# Reshaping a minibinder against an exonuclease domain

The target is an exonuclease domain-containing protein from the Patescibacteria group.

Target sequence: MQRNDLLVWMDLEMTSLRDVLTDKITEIAVVLTDKDLNIVAEGPDIVIQVDQALFDNIPSSARSTHDESGIEAAVAKSTVTAEQAEREILAFLKEHVTPQSAPLCGNSIHMDRHFLCIHMRSVSDYLFYRCIDVSSIKELARRWNQPLYEEAEQRKGIKPHRAKADIMKSIEELRFYRDNFFNI

The site comprises the target's Leu17–Thr22 loop, Pro59, Ser60 and Ser61, and a helical surface running from His110 to Ile118. A 63-residue minibinder faces it with its second and third helices.

Starting binder: SAFERWLERIRRAFRGVPLAGAEAQYKRLGQEVEDDPDLTDDEKEQLYQQLATAFMAFLAANQ

All structures and binding outcomes here come from prediction, not measurement. Each variant adds replacements to the incumbent, the best binder so far, and is compared with it.

## Gly30→Gln + Gln49→His + Ala52→Leu

What do these replacements do to the starting design?

The variant is predicted to bind much more weakly. Originally, Gly30 grazes target Arg18, Gln49 rests against target Leu17 and Met111, and Ala52 meets Met111. Crowding by the new side chains is possible, but no reliable complex emerges to show it.

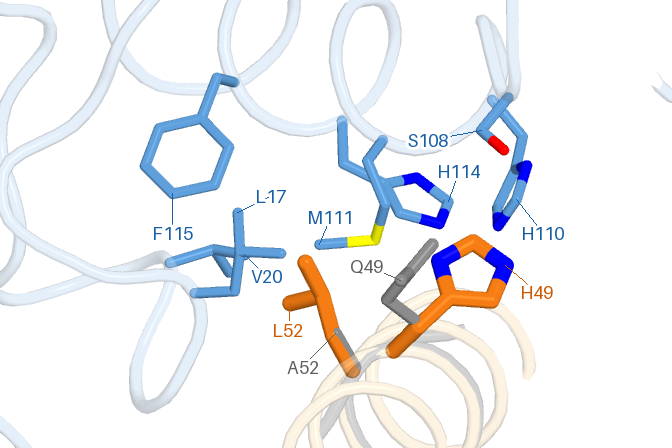
Gln49→His and Ala52→Leu overlaid on the earlier pose near target Leu17 and Met111, with old side chains gray, new ones orange and target residues blue. Here and below, any dashes link polar atoms that lie close in one sampled model; the discussion ignores those that don't recur across predictions.

## Glu23→Gly + Thr53→Asn + Phe55→Ala + Met56→Phe

How does this set, spanning both helices, fare?

Predicted binding is greatly reduced, and the binder's placement becomes uncertain. Gly23 and Ala55 remove side chains that cover target Leu21, a plausible cost. Also changed are Thr53, which hydrogen-bonds to target His114, and Met56, which lies against His114 and Ile118.

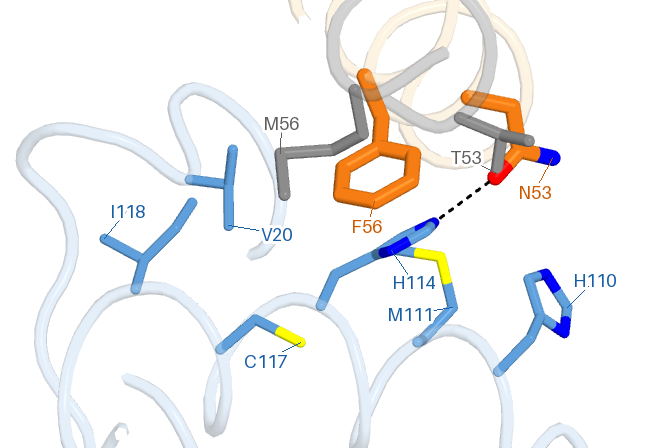
Met56→Phe and Thr53→Asn near target His114 and Ile118.

## Tyr26→Leu + Glu34→Lys + Glu45→Gln + Gln49→Asn

What follows from a set that includes a charge reversal?

This one is expected to reduce affinity sharply. With no dependable model, the old contacts are the only clues. Leucine cannot reproduce Tyr26's hydrogen bonds to the target loop's backbone, and Lys34 puts positive charge where glutamate paired with target Arg18.

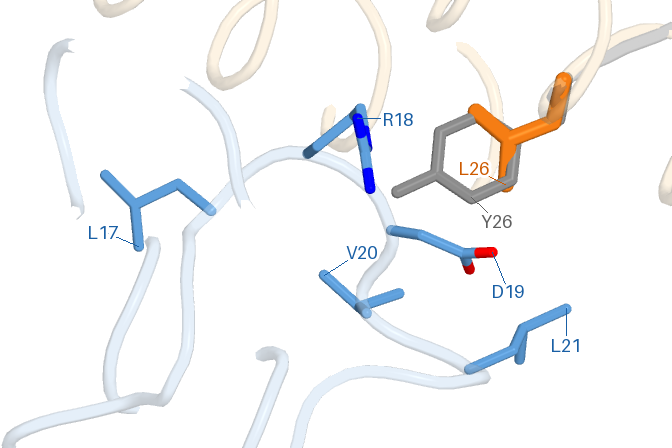
Tyr26→Leu overlaid on the earlier pose beside target Arg18, Val20 and Leu21.

## Gly30→Ile + Glu34→Asp + Gln49→Met

What happens with two nonpolar side chains and a shorter acid?

Predicted binding is improved, and this variant becomes the incumbent. Ile30 lies against target Arg18 and Asp19, filling space that glycine left open. Asp34 keeps the Arg18 salt bridge but gives up contact with target Pro59. Met49 meets target Leu17 and Met111 as glutamine did, probably a better match for these greasy neighbors. The gain belongs to the set and comes despite lost contacts with target Ser61.

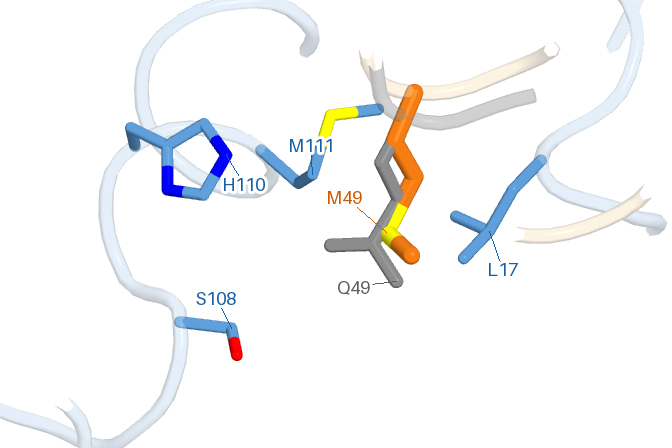
Gln49→Met beside target Leu17 and Met111.

## Lys27→Arg + Ile30→Gly + Tyr48→Phe + Thr53→Asp

How does this combination compare with the new incumbent?

It is predicted to bind far more weakly. Arg27 retains the salt bridge to target Asp19 but loses lysine's contact with Leu21 and hydrogen bond to Thr22. Gly30 again only brushes target Arg18. Phe48 stays against target Arg18 and Pro59 and adds Leu17, while Asp53 hydrogen-bonds to target His110 as well as His114. The losses along the loop may outweigh these additions.

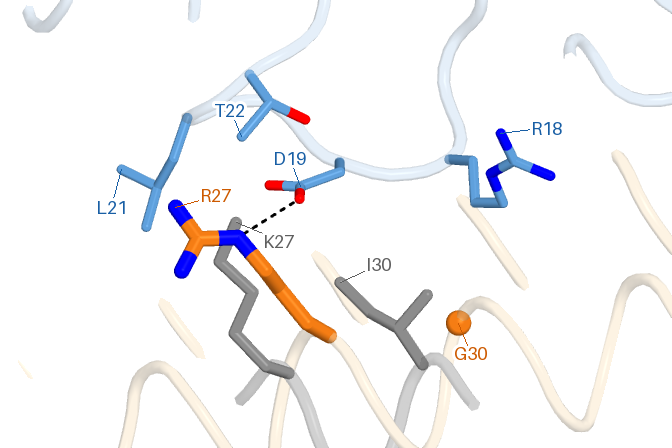
Lys27→Arg and Ile30→Gly near target Arg18, Asp19 and Thr22.

## Ile30→Gly + Asp41→Asn + Thr53→Asp

What if two of those replacements accompany a change at position 41?

Predicted binding is reduced, though less severely. Asn41 preserves the hydrogen bond to target Ser60, and Asp53 again reaches both histidines. Losing Ile30's cover over target Arg18 and Asp19 is a likely cost, and Lys27 also slips off target Leu21.

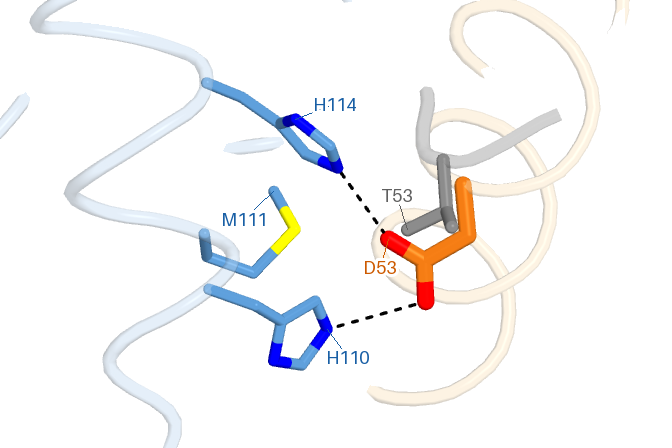
Thr53→Asp beside target His110 and His114.

## Glu23→Leu + Lys27→Val + Asp34→Ala + Tyr48→Ile

What comes of placing aliphatic residues at these positions?

A large drop in affinity is expected, and no convincing binding arrangement is found. Val27 and Ala34 cannot form the salt bridges to target Asp19 and Arg18, while Ile48 removes the ring resting on target Arg18 and Pro59. Extra hydrophobicity probably cannot substitute for these specific pairings.

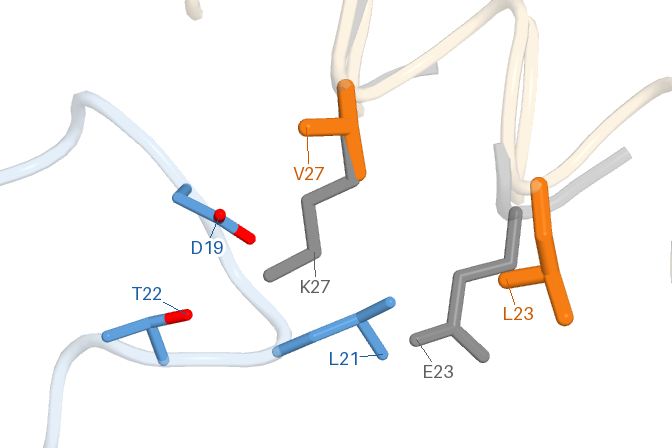
Lys27→Val and Glu23→Leu overlaid on the earlier pose near target Asp19, Leu21 and Thr22.

## Glu23→Gln + Lys27→Glu + Glu45→Leu

How does the binder respond to this redistribution of charge?

Predicted binding is strongly reduced, leaving its position unresolved. Glu27 would put an acid beside target Asp19, potentially turning attraction into repulsion. The changes at Glu23, beside target Leu21, and Glu45, only loosely engaged here, cannot be judged separately.

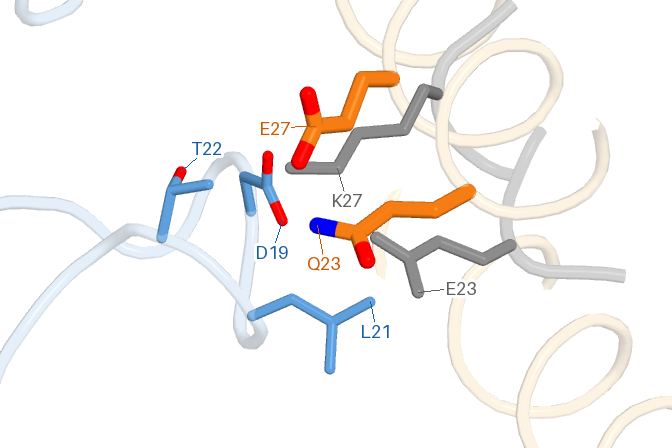
Lys27→Glu and Glu23→Gln near target Asp19, Leu21 and Thr22.

## Tyr26→Met + Asp34→Asn + Asp41→Ser + Glu45→Pro

What is the effect of exchanging a tyrosine and three acids?

The variant is predicted to bind much more weakly and yields no trustworthy complex. Met26 lacks the hydroxyl for bonding to target Val20's backbone, and Asn34 lacks the charge that paired with target Arg18. Proline may also distort the binder's third helix.

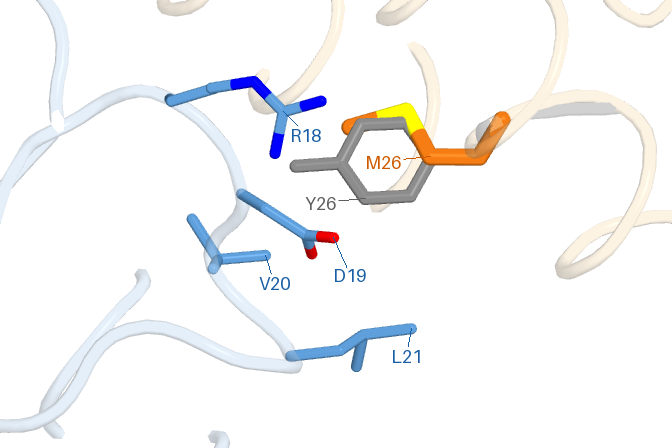
Tyr26→Met overlaid on the earlier pose beside target Asp19, Val20 and Leu21.

## Ile30→Val + Asp41→Glu + Tyr48→Phe

What do three conservative replacements do?

Together they are expected to reduce affinity greatly. Val30 still meets target Arg18 but no longer Asp19, Glu41 loses the hydrogen bond to target Ser60, and Phe48 loses target Pro59. Lys27 also sits less snugly against Asp19. Small losses of fit appear to accumulate.

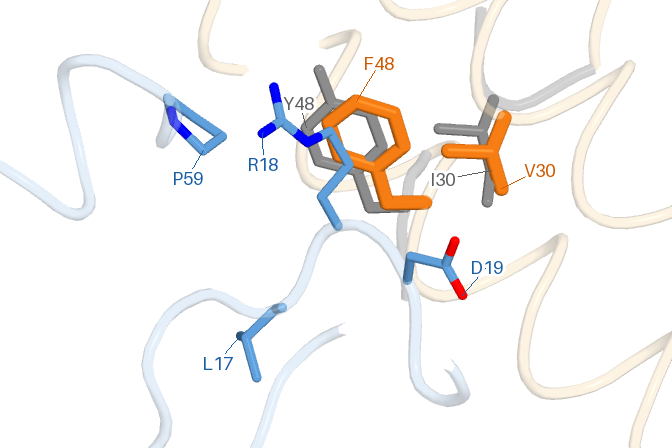
Tyr48→Phe and Ile30→Val near target Arg18, Asp19 and Pro59.

## Ser1→Gly + Val33→Ile + Glu43→Gln

And this trio, which includes the binder's first residue?

Predicted binding is essentially unchanged, so the incumbent stays. None of these positions makes lasting contact with the target before or after, which probably explains the tolerance.

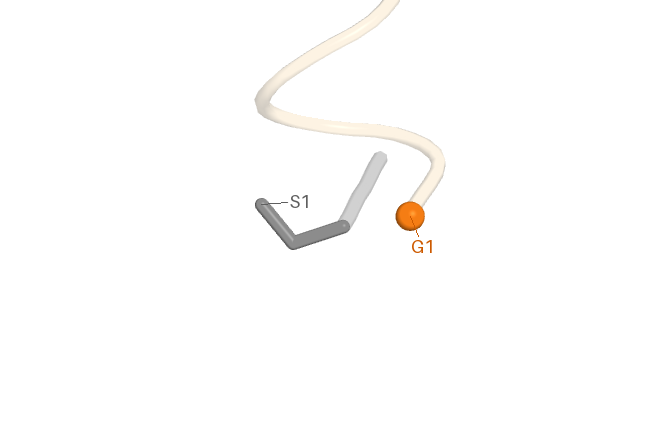
Ser1→Gly, with no target residue close enough to draw.

## Leu7→Gln + Gln25→Val + Ala52→Ile + Thr53→Asp

What results from replacements in all three helices?

This variant is predicted to bind more tightly and takes over as the incumbent. Where Ala52 made only glancing contact, Ile52 nestles among target Val20, Met111, His114 and Phe115. Asp53 hydrogen-bonds to target His110 and His114, while Gln7 and Val25 stay clear of the target. Elsewhere, Tyr26 and Glu45 gain hydrogen bonds to target Asp19 and Ser61.

Filling the hydrophobic pocket is an appealing explanation, though no replacement is isolated. Asp53 also appears in two variants with weaker predicted binding, so its bonds alone guarantee nothing.

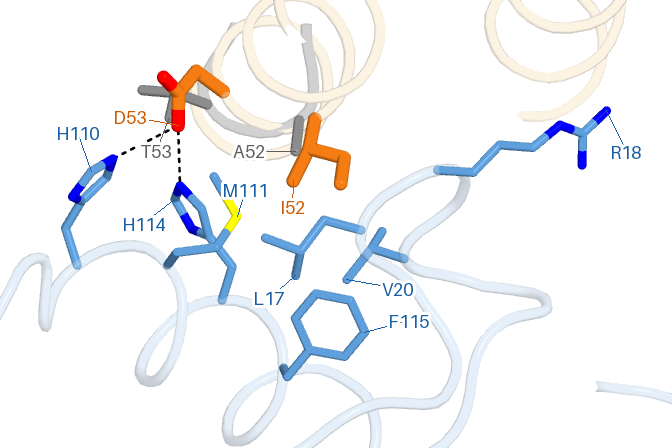
Ala52→Ile and Thr53→Asp near target Val20, His110, Met111, His114 and Phe115.

## Tyr48→Trp + Ile52→Val + Phe55→Arg

How does reworking the third helix turn out?

Predicted binding is heavily reduced, with no credible docked structure. Val52 would fill less of the pocket, Arg55 brings charge to the nonpolar target residues Val20 and Leu21, and Trp48 may be too bulky beside target Arg18 and Pro59.

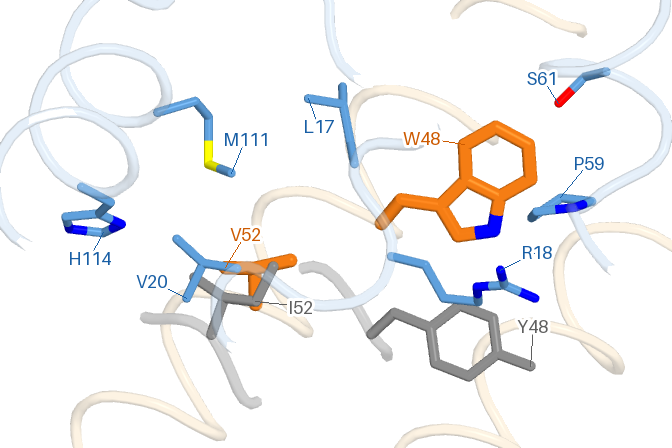
Ile52→Val and Tyr48→Trp near target Arg18, Val20, Pro59 and Met111.

## Glu23→Tyr + Asp34→Asn + Tyr48→Ala

What if one tyrosine is added and another removed?

Much weaker binding is predicted. Asn34 and Ala48 would strip both a salt bridge and an aromatic neighbor from target Arg18. The modelled complex is too uncertain to show how Tyr23 fits against target Leu21.

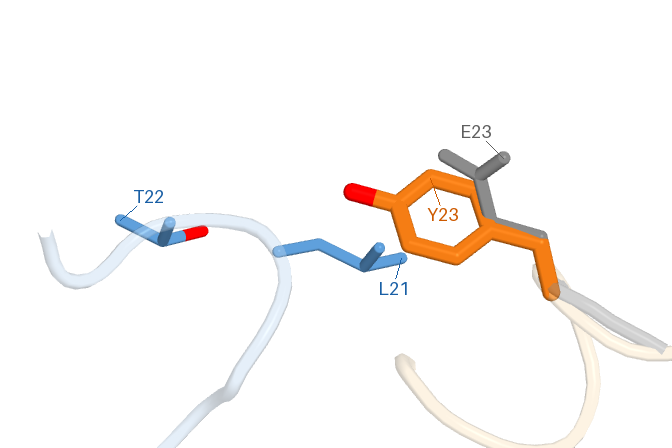
Glu23→Tyr overlaid on the earlier pose beside target Leu21 and Thr22.

## Glu23→Ala + Lys27→Leu + Glu45→Asp + Ile52→Tyr

Where does this mix of smaller and larger side chains lead?

It is expected to reduce affinity substantially, again without a settled pose. Leu27 forfeits the polar bonds to target Asp19 and Thr22, Asp45 may fall short of target Ser61, and Tyr52 may overfill the pocket.

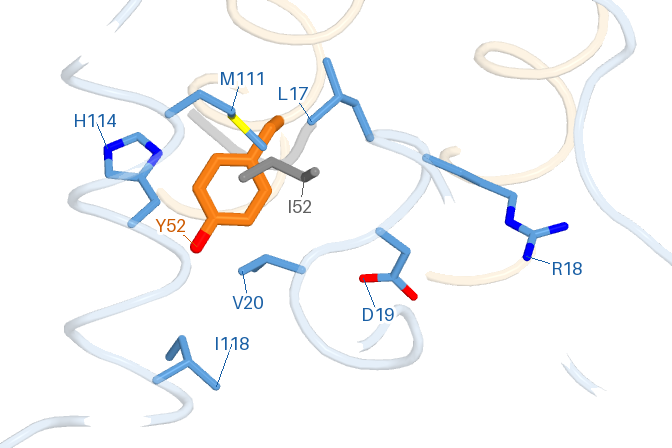
Ile52→Tyr near target Val20, Met111 and His114.

## What this target wants from a binder

The best design carries Gly30→Ile + Glu34→Asp + Gln49→Met and Leu7→Gln + Gln25→Val + Ala52→Ile + Thr53→Asp. It is predicted to bind far more tightly than the starting design.

Final binder: SAFERWQERIRRAFRGVPLAGAEAVYKRLIQEVDDDPDLTDDEKEQLYMQLIDAFMAFLAANQ

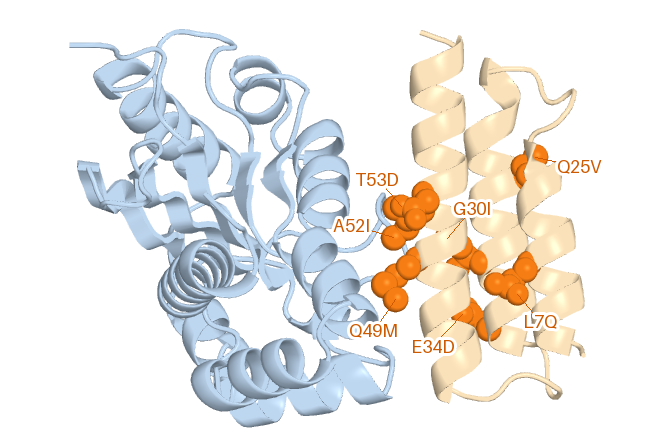
The final complex, with the target pale blue, the binder pale orange and side chains that differ from the start as orange spheres.

Along the target loop, the predictions favor complementary charges: binder Lys27 for Asp19 and an acid at position 34 for Arg18. Tyr26 adds hydrogen bonds, Ile30 and Tyr48 flank target Arg18, and Glu23 and Phe55 cover target Leu21.

Toward the target's helical surface, they favor nonpolar side chains of moderate size: Met49, Ile52 and Met56. Polar groups suit the edges, with Asp53 at the target histidines and Glu45 at target Ser61.

The predictions argue against neutralizing or reversing the charges at 27 and 34, shrinking Ile30, replacing the aromatics at 26, 48 and 55, or resizing Ile52. Because replacements always come in groups, these preferences remain inferences about each position.